# Side-chain substitutions in an antibody Fv against an anti-sigma B factor antagonist

The target is the anti-sigma B factor antagonist from *Mucilaginibacter*.

Target sequence: MINIYKEDDANLLLNLDIQDANMGHADEFKAELTRLFDTHQRKKLILNFAHVQYIDSSFLGALVSVLKYVISFKSDIVLVGLRKDIHNLFALIRLDKVFKIYENFNEALA

Starting Fv, with the heavy chain (HC) and light chain (LC) each numbered sequentially: VH: QVQLQESGPGLVKPSQTLSLTCSFSGFSLSTEDMLVGWIRQPSGKGLEWLAHIEYDDKKFYNPSLKSRLTISKDTSKNQVSLKITSVTAADTAVYFCARGNLSGPAFPSWGQGTLVTVSS VL: DIQMTQSTSSLSASVGDRVTITCRASQSIIFFLNWYQQKPGKAVKLLIYWAWDLQSGVPSRFSGSGSGTDYTLTISSLQQEDFATYFCQQALGQIYTFGQGTKLEIK

In silico complex, binder last:
């Protein structure tokens, strides 16, 4: 469900290829994102949500769980391409203070 | 090291406005990620979060008390103030201020608290 | 708002016991859960943040666990200085909420 778009010396740029980021995908997402982090020198992850139309608390829990893991290695997860309603949800519950959020990969890399 | 100290009137009469000041050192409320909050504890009871103010002047209030609360900061003096209007005996409590972080989010540093009694 | 429930208001235990204190949220708080210790006449002390991260200077016998709505604080081998009141606190969103507290008393 996660495809590598690009990799440089410091960053791993990933596309999330699901529309419904829900409980049915949460465990697989957590496992796959963690594996990509561990197998690509623990680089900073830049995760593109452009295809995600819906997100629930189970998937958010998986995302936050991976964030806590990567922070323990002094790395980070950066989000790009959040649809407006999902971005508004992040702001409402203050996840915009936990994740760095940009419009696209180019803005996240600047 | 981070230190916070509350000051307040000790005794206030019903229907009056309670004014509290938190004076702090070891951090600046102009620093990104910083916040200061107010928490109270009536005698023999639990902790109740009242409000907090963030480095960018965003303010958040306990919804059950919001109409009576005003929080403000003076960054140059390292002070945060809380006002509670129209006090009753139910507002008798120990009042704490605490430093927190947006990214954390928790209150790692607390003042010792100041007792405020609402009595005739 | 998110309600936080500590179902046990008072707990008796002996030095050396393993103690668990539970906390339940009215909705998922996705690990935004903190634990505090309060002793009479002392400043409130942060123990655990982000559900299981140990605050600097806190002994390793303290640990946190849980997910979703259900969280626990564990003291693996109770010490004399651990007799205190323990509060959970949710930090998801714009407002914060404390549990009612659990008083840990000597048996």
């Amino acid at each position: 469900m996660i495809n590598i778009y690009k990799e440089d010396d410091a960053n791993l740029l990933l596309n999330l290829d699901i529309q419904d980021a829900n409980m049915g995908h949460a465990d697989e997402f957590k496992a796959e994102l963690t594996r990509l982090f561990d197998t690509h020198q623990r680089k900073k992850l830049i995760l593109n949500f452009a295809h995600v139309q819906y997100i629930d608390s189970s998937f958010l829990g998986a995302l936050v769980s991976v964030l806590k893991y990567v922070i323990s290695f002094k790395s980070d997860i950066v989000l790009v391409g959040l649809r407006k309603d999902i971005h508004n949800l992040f702001a409402l519950i203050r996840l915009d203070k936990v994740f760095k959020i940009y419009e696209n990969f180019n803005e996240a890399l600047a | 090291q981070v230190q916070l100290q509350e000051s307040g009137p000790g005794l206030v009469k019903p229907s009056q406005t309670l004014s509290l000041t938190c004076s702090f050192s070891g951090f600046s409320l102009s620093t990104e990620d910083m916040l200061v909050g107010w928490i109270r504890q009536p005698s023999g009871k639990g902790l109740e979060w009242l409000a907090h103010i963030e480095y960018d002047d965003k303010k958040f209030y306990n919804p059950s008390l919001k109409s009576r609360l005003t929080i403000s900061k003076d960054t140059s003096k390292n002070q945060v103030s809380l006002k509670i209007t129209s006090v009753t005996a139910a507002d008798t409590a120990v009042y704490f201020c605490a430093r927190g972080n947006l990214s954390g989010p928790a209150f790692p540093s607390w003042g010792q608290g100041t007792l405020v009694t609402v009595s005739s | 708002d998110i309600q936080m429930t500590q179902s046990t208001s008072s707990l008796s235990a002996s030095v050396g016991d393993r103690v668990t204190i539970t906390c339940r949220a009215s909705q998922s708080i996705i690990f935004f859960l903190n634990w505090y210790q309060q002793k009479p006449g002392k400043a409130v002390k942060l123990l655990i943040y982000w559900a299981w991260d140990l605050q600097s200077g806190v002994p390793s016998r303290f640990s946190g666990s849980g997910s979703g709505t259900d969280y626990t604080l564990t003291i693996s081998s109770l010490q004399q200085e651990d007799f205190a009141t323990y509060f959970c606190q949710q930090a998801l969103g714009q407002i914060y909420t404390f549990g009612q507290g659990t008083k840990l008393e000597i048996k």

All structures and binding changes described here come from computation, and none has been checked by experiment.

## LC Gly93 to Pro

Swapping in Pro for LC Gly93 is predicted to make the Fv a weaker binder. In the parent sequence, the best design so far, this CDR-L3 glycine forms a backbone-to-backbone hydrogen bond with target Ile93. The variant cannot be placed reliably on the target. Proline lacks an amide hydrogen and restricts the backbone, so it may disrupt that bond. Gly93 stays.

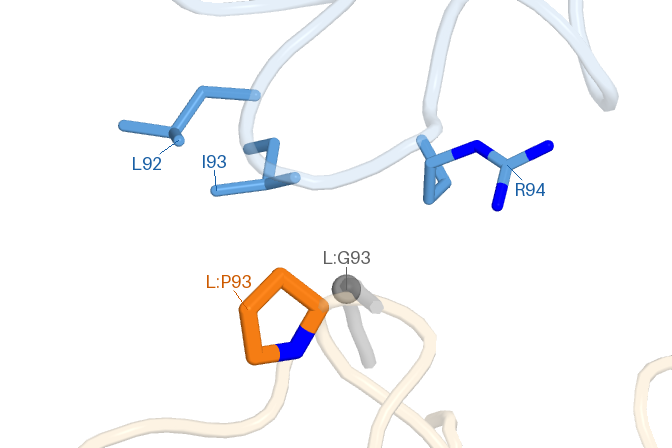
LC Gly93 to Pro, overlaid on the parent pose near target Leu92, Ile93 and Arg94, with the old residue gray, the new one orange and the target's residues blue. Each close-up shows one of several predicted models, with close polar atoms joined by dashes; only those that persist from model to model count as bonds in the text.

## HC Glu54 to Arg and HC Phe60 to Asp

The variant combining HC Glu54 to Arg with HC Phe60 to Asp is predicted to bind far less tightly than the parent sequence. Both original CDR-H2 residues engage target Arg94, the glutamate through a salt bridge and the phenylalanine through packing. No dependable pose emerges for the variant. Charge repulsion and loss of the ring are both plausible costs, but their shares cannot be separated. Neither substitution is kept.

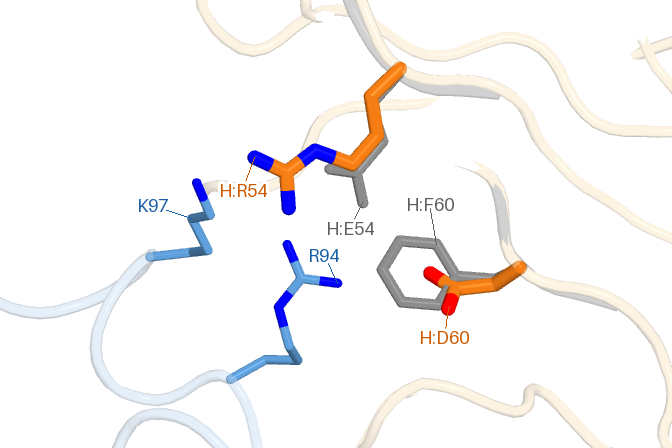
HC Glu54 to Arg and HC Phe60 to Asp, overlaid on the parent pose beside target Arg94 and Lys97.

## HC Glu54 to Tyr

Following HC Glu54 to Tyr, the Fv is expected to bind less tightly. HC Phe60 is intact this time, yet the bound arrangement is still uncertain. A neutral tyrosine cannot replace the salt bridge to target Arg94, which suggests that the negative charge itself matters. The parent sequence keeps Glu54.

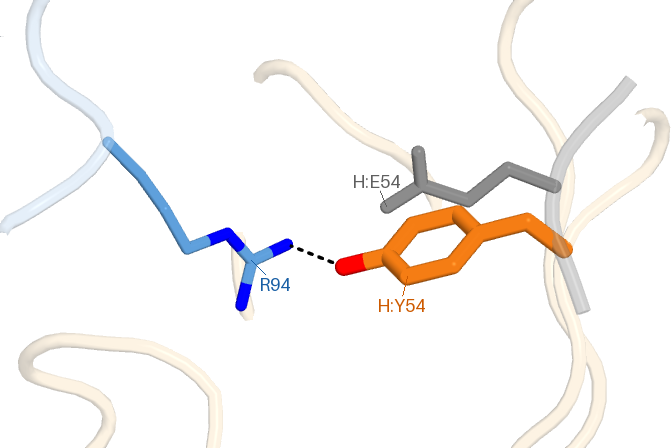
HC Glu54 to Tyr, shown with target Arg94.

## HC Leu102 to Tyr and LC Ile30 to Trp

When HC Leu102 to Tyr and LC Ile30 to Trp are applied, predicted binding weakens sharply. In the parent sequence, the CDR-H3 leucine rests against target Lys97 and the CDR-L1 isoleucine against target Gly61. Either larger ring might crowd the helix it faces, though the variant has no trustworthy pose to show this. Both substitutions are dropped.

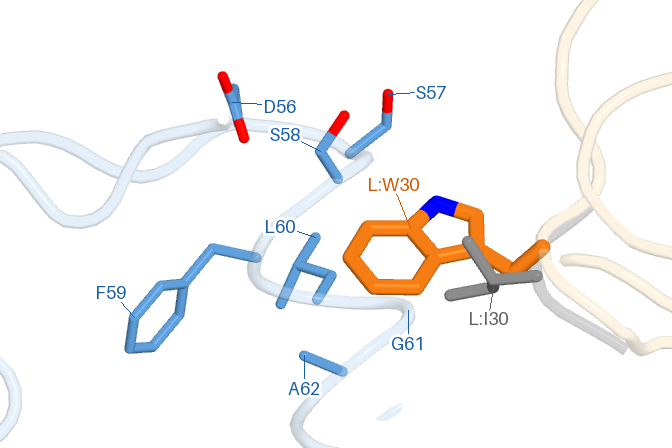
LC Ile30 to Trp, overlaid on the parent pose beside target residues Asp56 through Ala62.

## LC Gly93 to Glu

For the LC Gly93 to Glu variant, computed affinity is lower than for the parent sequence. The model is too uncertain to say whether the backbone hydrogen bond to target Ile93 survives. Glutamate has the amide hydrogen that proline lacks, so the shared problem may be the loss of glycine's small size or backbone freedom. Glycine is retained.

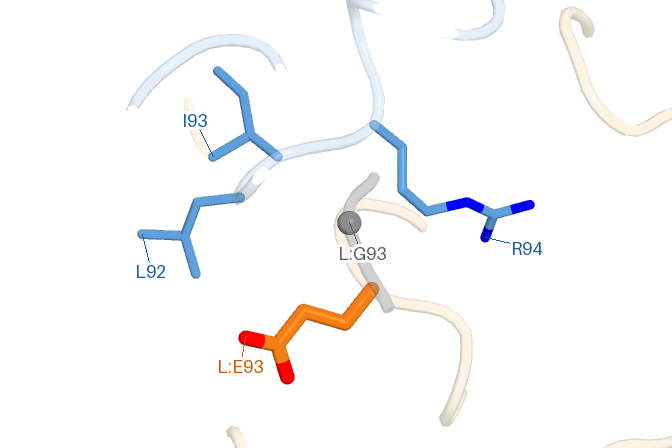
LC Gly93 to Glu, shown with target Leu92, Ile93 and Arg94.

## HC Leu102 to Asp

Following HC Leu102 to Asp, the modelled complex shows impaired binding. An acid next to target Lys97 might look attractive, but lysine also has a long hydrocarbon stem, and that is probably what the leucine packs against. Aspartate is shorter and costly to remove from water. The variant settles into no clear pose and is set aside.

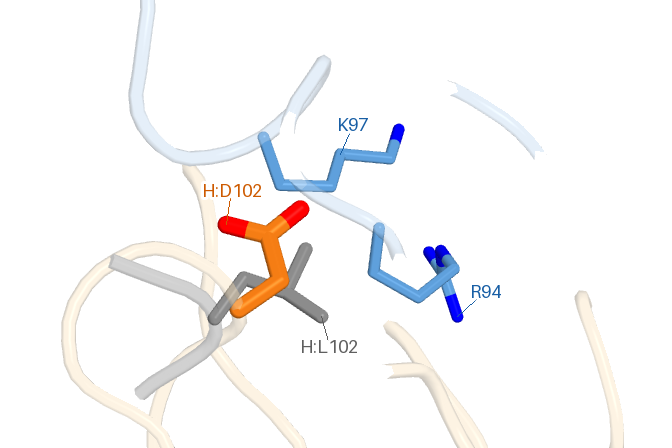
HC Leu102 to Asp, overlaid on the parent pose near target Arg94 and Lys97.

## LC Phe31 to Gln

Swapping in Gln for LC Phe31 is predicted to make the Fv a stronger binder. The CDR-L1 phenylalanine lies against target Gly61, Val64 and Ser65, whereas glutamine only grazes them. Reduced contact does not by itself explain a gain, but the rigid ring may fit this helix face poorly. The parent sequence now carries Gln31.

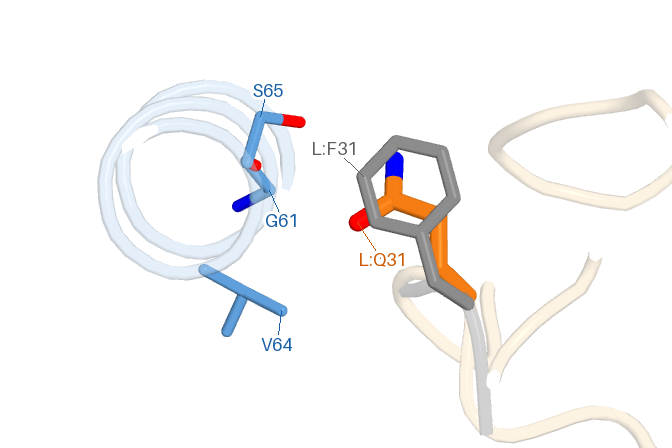
LC Phe31 to Gln, shown with target Gly61, Val64 and Ser65.

## HC Leu102 to Thr

The HC Leu102 to Thr variant is predicted to bind less tightly than the parent sequence. Leucine's packing against target Lys97 gives way to marginal contact with target Arg94 and Lys97. Together with the aspartate result, this suggests that the position needs more nonpolar reach than a short, polar side chain offers. Leu102 stays.

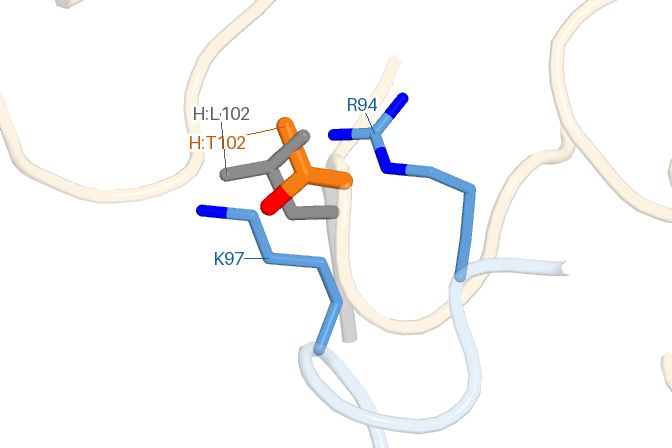
HC Leu102 to Thr, shown with target Arg94 and Lys97.

## LC Gln31 to Leu

Following LC Gln31 to Leu, the Fv is expected to bind more tightly. Where glutamine only skims the helix, leucine packs against target Val64 and Ser65. It seems to supply a nonpolar partner for the valine without the bulk of the original phenylalanine. Leu31 enters the parent sequence.

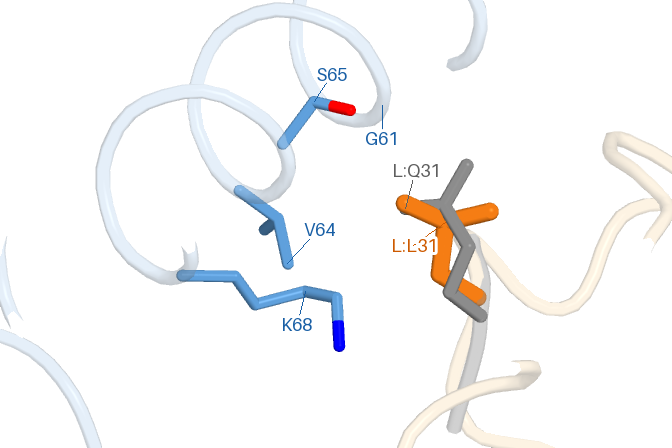
LC Gln31 to Leu, shown with target Gly61, Val64, Ser65 and Lys68.

## LC Ala91 to Lys

When LC Ala91 to Lys is applied, predicted binding weakens greatly. This CDR-L3 alanine has no persistent contact with the target, and the variant yields no reliable pose, so contacts do not explain the loss. A long, charged side chain may disturb the loop that presents LC Gly93, or be repelled by target Arg94. Alanine is retained.

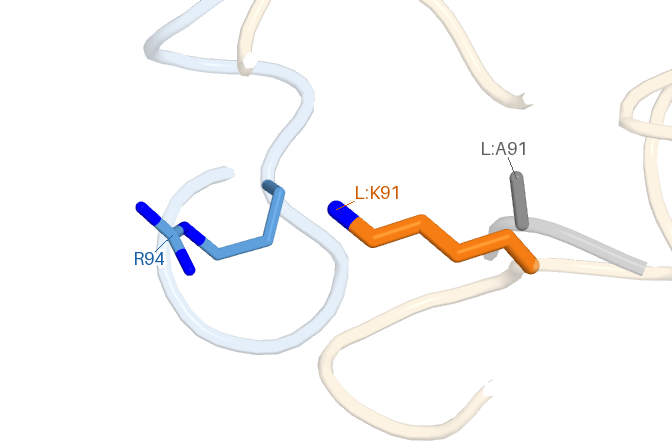
LC Ala91 to Lys, shown with target Arg94.

## LC Gln94 to Gly

For the LC Gln94 to Gly variant, computed affinity is similar to that of the parent sequence. In the current parent, this CDR-L3 glutamine leans on target Arg94, and glycine gives up most of that contact. The packing may contribute little, or added loop flexibility may offset its loss. With no clear gain, Gln94 stays.

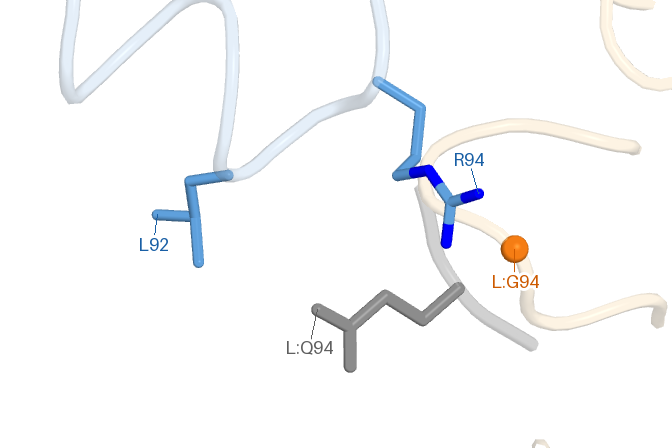
LC Gln94 to Gly, shown with target Leu92 and Arg94.

## LC Leu31 to Tyr

Following LC Leu31 to Tyr, the modelled complex shows poorer binding. Tyrosine keeps leucine's contacts with target Val64 and Ser65 and adds target Gly61, reproducing the pattern of the starting phenylalanine. Both aromatic residues rank below leucine, so shape appears to matter more here than how much of the helix is touched. Leu31 is kept.

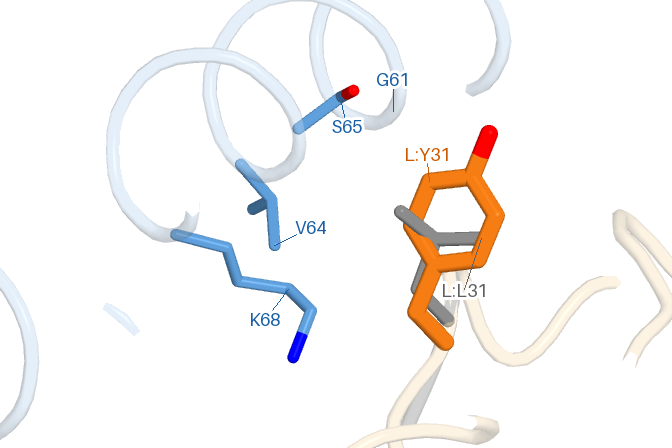
LC Leu31 to Tyr, shown with target Gly61, Val64, Ser65 and Lys68.

## HC Gly104 to Pro and LC Trp52 to Asp

Introducing HC Gly104 to Pro and LC Trp52 to Asp is predicted to make the Fv a far stronger binder. In CDR-L2, tryptophan's packing against target Lys68 becomes a salt bridge, alongside the one LC Asp53 already makes to that lysine. HC position 104 has no lasting target contact as either residue, although proline may stiffen CDR-H3.

Elsewhere, HC Ser103 gains packing against target Val98, and LC Leu31 now reaches target Lys68. Charge pairing and loop stiffening could both contribute, and neither substitution is tested alone. Both join the parent sequence.

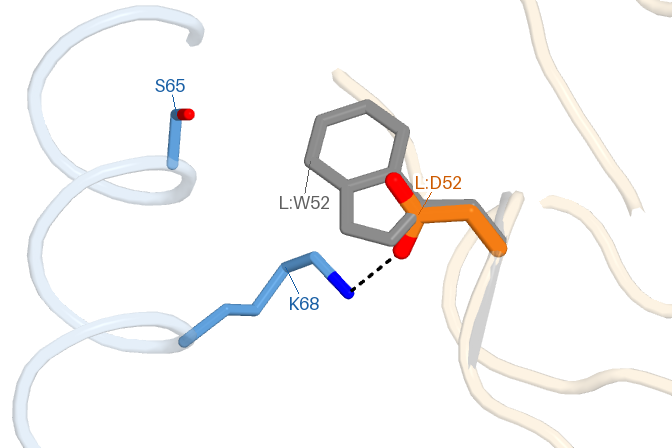
LC Trp52 to Asp, shown with target Ser65 and Lys68.

## LC Ile30 to Met and LC Phe32 to Val

The variant with LC Ile30 to Met and LC Phe32 to Val is predicted to bind much less tightly than the parent sequence. Isoleucine covers target Ser57, Leu60, Gly61 and Leu95, while methionine keeps the first two and trades the others for target Ile93. Phenylalanine sits on the nonpolar patch of target Val64, Leu95 and Val98, which valine no longer engages.

LC Trp50 also gains contact with target Val64 and loses target Ile71. Uncovering the patch is a plausible cause, but methionine may share the cost. The pair is discarded.

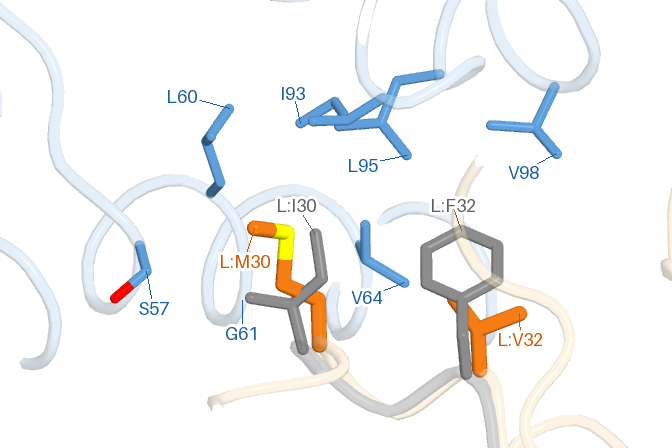
LC Ile30 to Met and LC Phe32 to Val, shown with target Ser57, Leu60, Gly61, Val64, Ile93, Leu95 and Val98.

## LC Gly93 to Gln

Following LC Gly93 to Gln, the Fv is expected to bind far less tightly. Glutamine packs against target Ile93, but the backbone hydrogen bond to that residue disappears. Since glutamine is neutral, charge alone cannot account for the losses at this position. Glycine probably lets the two backbones meet in a way that proline, glutamate and glutamine hinder, and it remains in place.

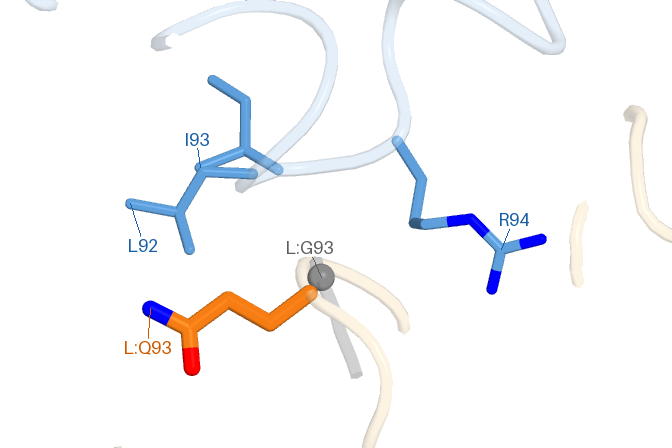
LC Gly93 to Gln, shown with target Leu92, Ile93 and Arg94.

## LC Trp50 to Asp and LC Gly93 to Asp

When LC Trp50 to Asp and LC Gly93 to Asp are applied, predicted binding falls steeply. The CDR-L2 tryptophan spans target Leu67, Lys68, Ile71 and Val98 and also makes a backbone hydrogen bond to that lysine. The variant's placement is unresolved, but aspartate could hardly cover the same surface. Replacing the glycine also endangers the bond to target Ile93, so the loss cannot be assigned to either site. Neither substitution is kept.

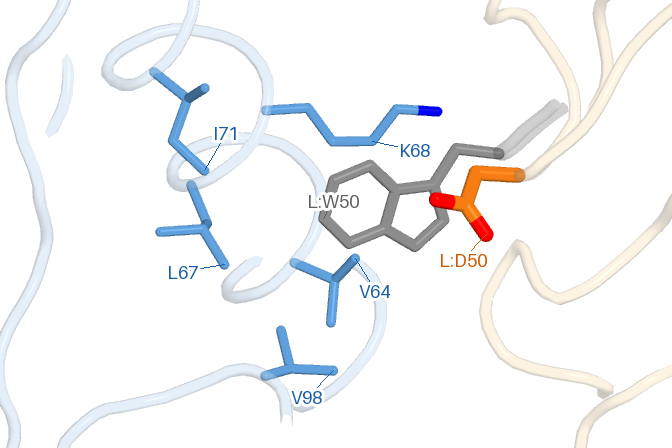
LC Trp50 to Asp, shown with target Val64, Leu67, Lys68, Ile71 and Val98.

## HC Lys58 to Tyr and LC Leu31 to Gln

With HC Lys58 to Tyr and LC Leu31 to Gln, computed affinity is lower than for the parent sequence. Tyrosine makes no stable target contact, but it removes a CDR-H2 positive charge near target Lys97, which gains a salt bridge with HC Asp56. Glutamine exchanges leucine's packing on target Val64, Ser65 and Lys68 for hydrogen bonds to Ser65 and the backbone of target Gly61.

These new polar contacts look favorable, yet the lost packing may outweigh them, consistent with leucine's earlier advantage over glutamine. The effect of Tyr58 alone is unknown, and the parent sequence is unchanged.

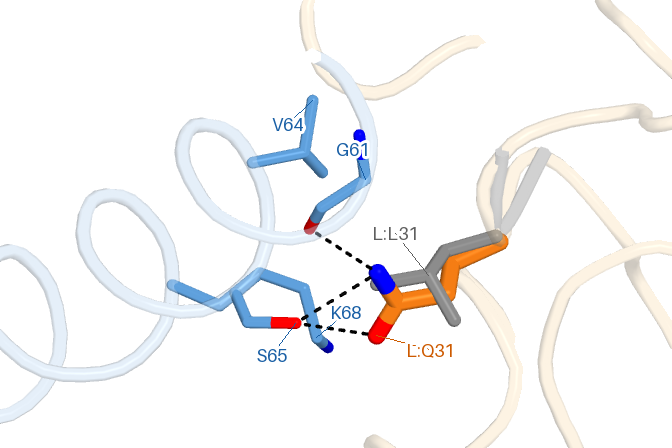
LC Leu31 to Gln, shown with target Gly61, Val64, Ser65 and Lys68.

## HC Leu102 to Lys and HC Ser103 to Gly

Following HC Leu102 to Lys and HC Ser103 to Gly, the modelled complex shows severely impaired binding. The two positions lose their respective contacts with target Lys97 and Val98, and the Fv shifts. HC Glu54 and Phe60 both release target Arg94, and HC Lys58 no longer sits near target Lys97.

New packing of LC Ile30 on target Val64 and LC Ile95 on target Arg94 evidently does not compensate. Repulsion from the new lysine, a looser loop, or both may drive the shift. Neither substitution is carried forward.

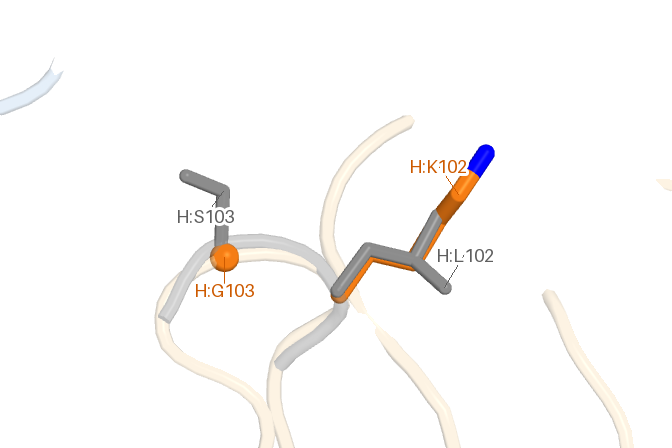
HC Leu102 to Lys and HC Ser103 to Gly, with the parent Fv overlaid on the variant's pose.

## The highest-ranked sequence

The best design carries HC Gly104 to Pro, LC Phe31 to Leu and LC Trp52 to Asp. It is predicted to bind far better than the starting Fv, and its interface is modelled with confidence.

Final sequence: VH: QVQLQESGPGLVKPSQTLSLTCSFSGFSLSTEDMLVGWIRQPSGKGLEWLAHIEYDDKKFYNPSLKSRLTISKDTSKNQVSLKITSVTAADTAVYFCARGNLSPPAFPSWGQGTLVTVSS VL: DIQMTQSTSSLSASVGDRVTITCRASQSIILFLNWYQQKPGKAVKLLIYWADDLQSGVPSRFSGSGSGTDYTLTISSLQQEDFATYFCQQALGQIYTFGQGTKLEIK

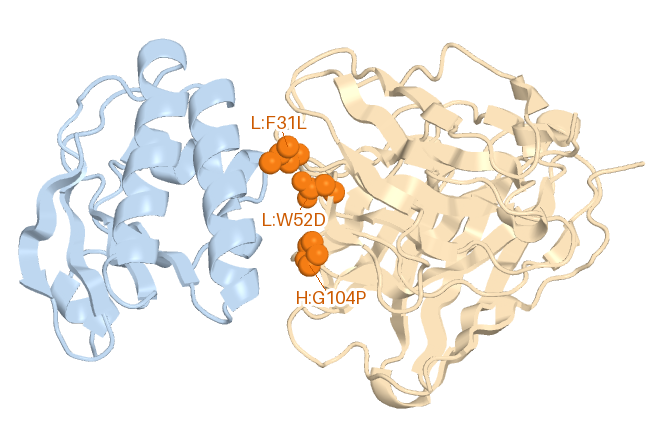
The whole final complex, with the target pale blue, the Fv pale orange and the side chains that differ from the start as orange spheres.

## What this target wants from a binder

The predictions favor acids paired with two of the target's basic residues, each with packing alongside. Target Arg94 takes HC Glu54 and the ring of HC Phe60. Target Lys68 takes LC Asp52 and Asp53 next to LC Trp50, although the benefit of Asp52 is seen only together with HC Pro104. Charge matching is not a universal rule: beside target Lys97, HC position 102 does better with leucine than with aspartate or threonine.

On the target's helices, the favored design places nonpolar side chains at LC Ile30, Leu31, Phe32 and Trp50, with HC Ser103 against target Val98. The evidence is clearest at LC position 31, where a medium-sized aliphatic residue outranks glutamine and both aromatics. Support for the others comes from modelled contacts and paired substitutions.

In CDR-L3, the predictions favor glycine at LC position 93 for its backbone bond to target Ile93, while the side chain of LC Gln94 appears dispensable. They argue against replacing that glycine, putting lysine at LC position 91, removing the acid at HC position 54, or placing an aromatic ring at LC position 31.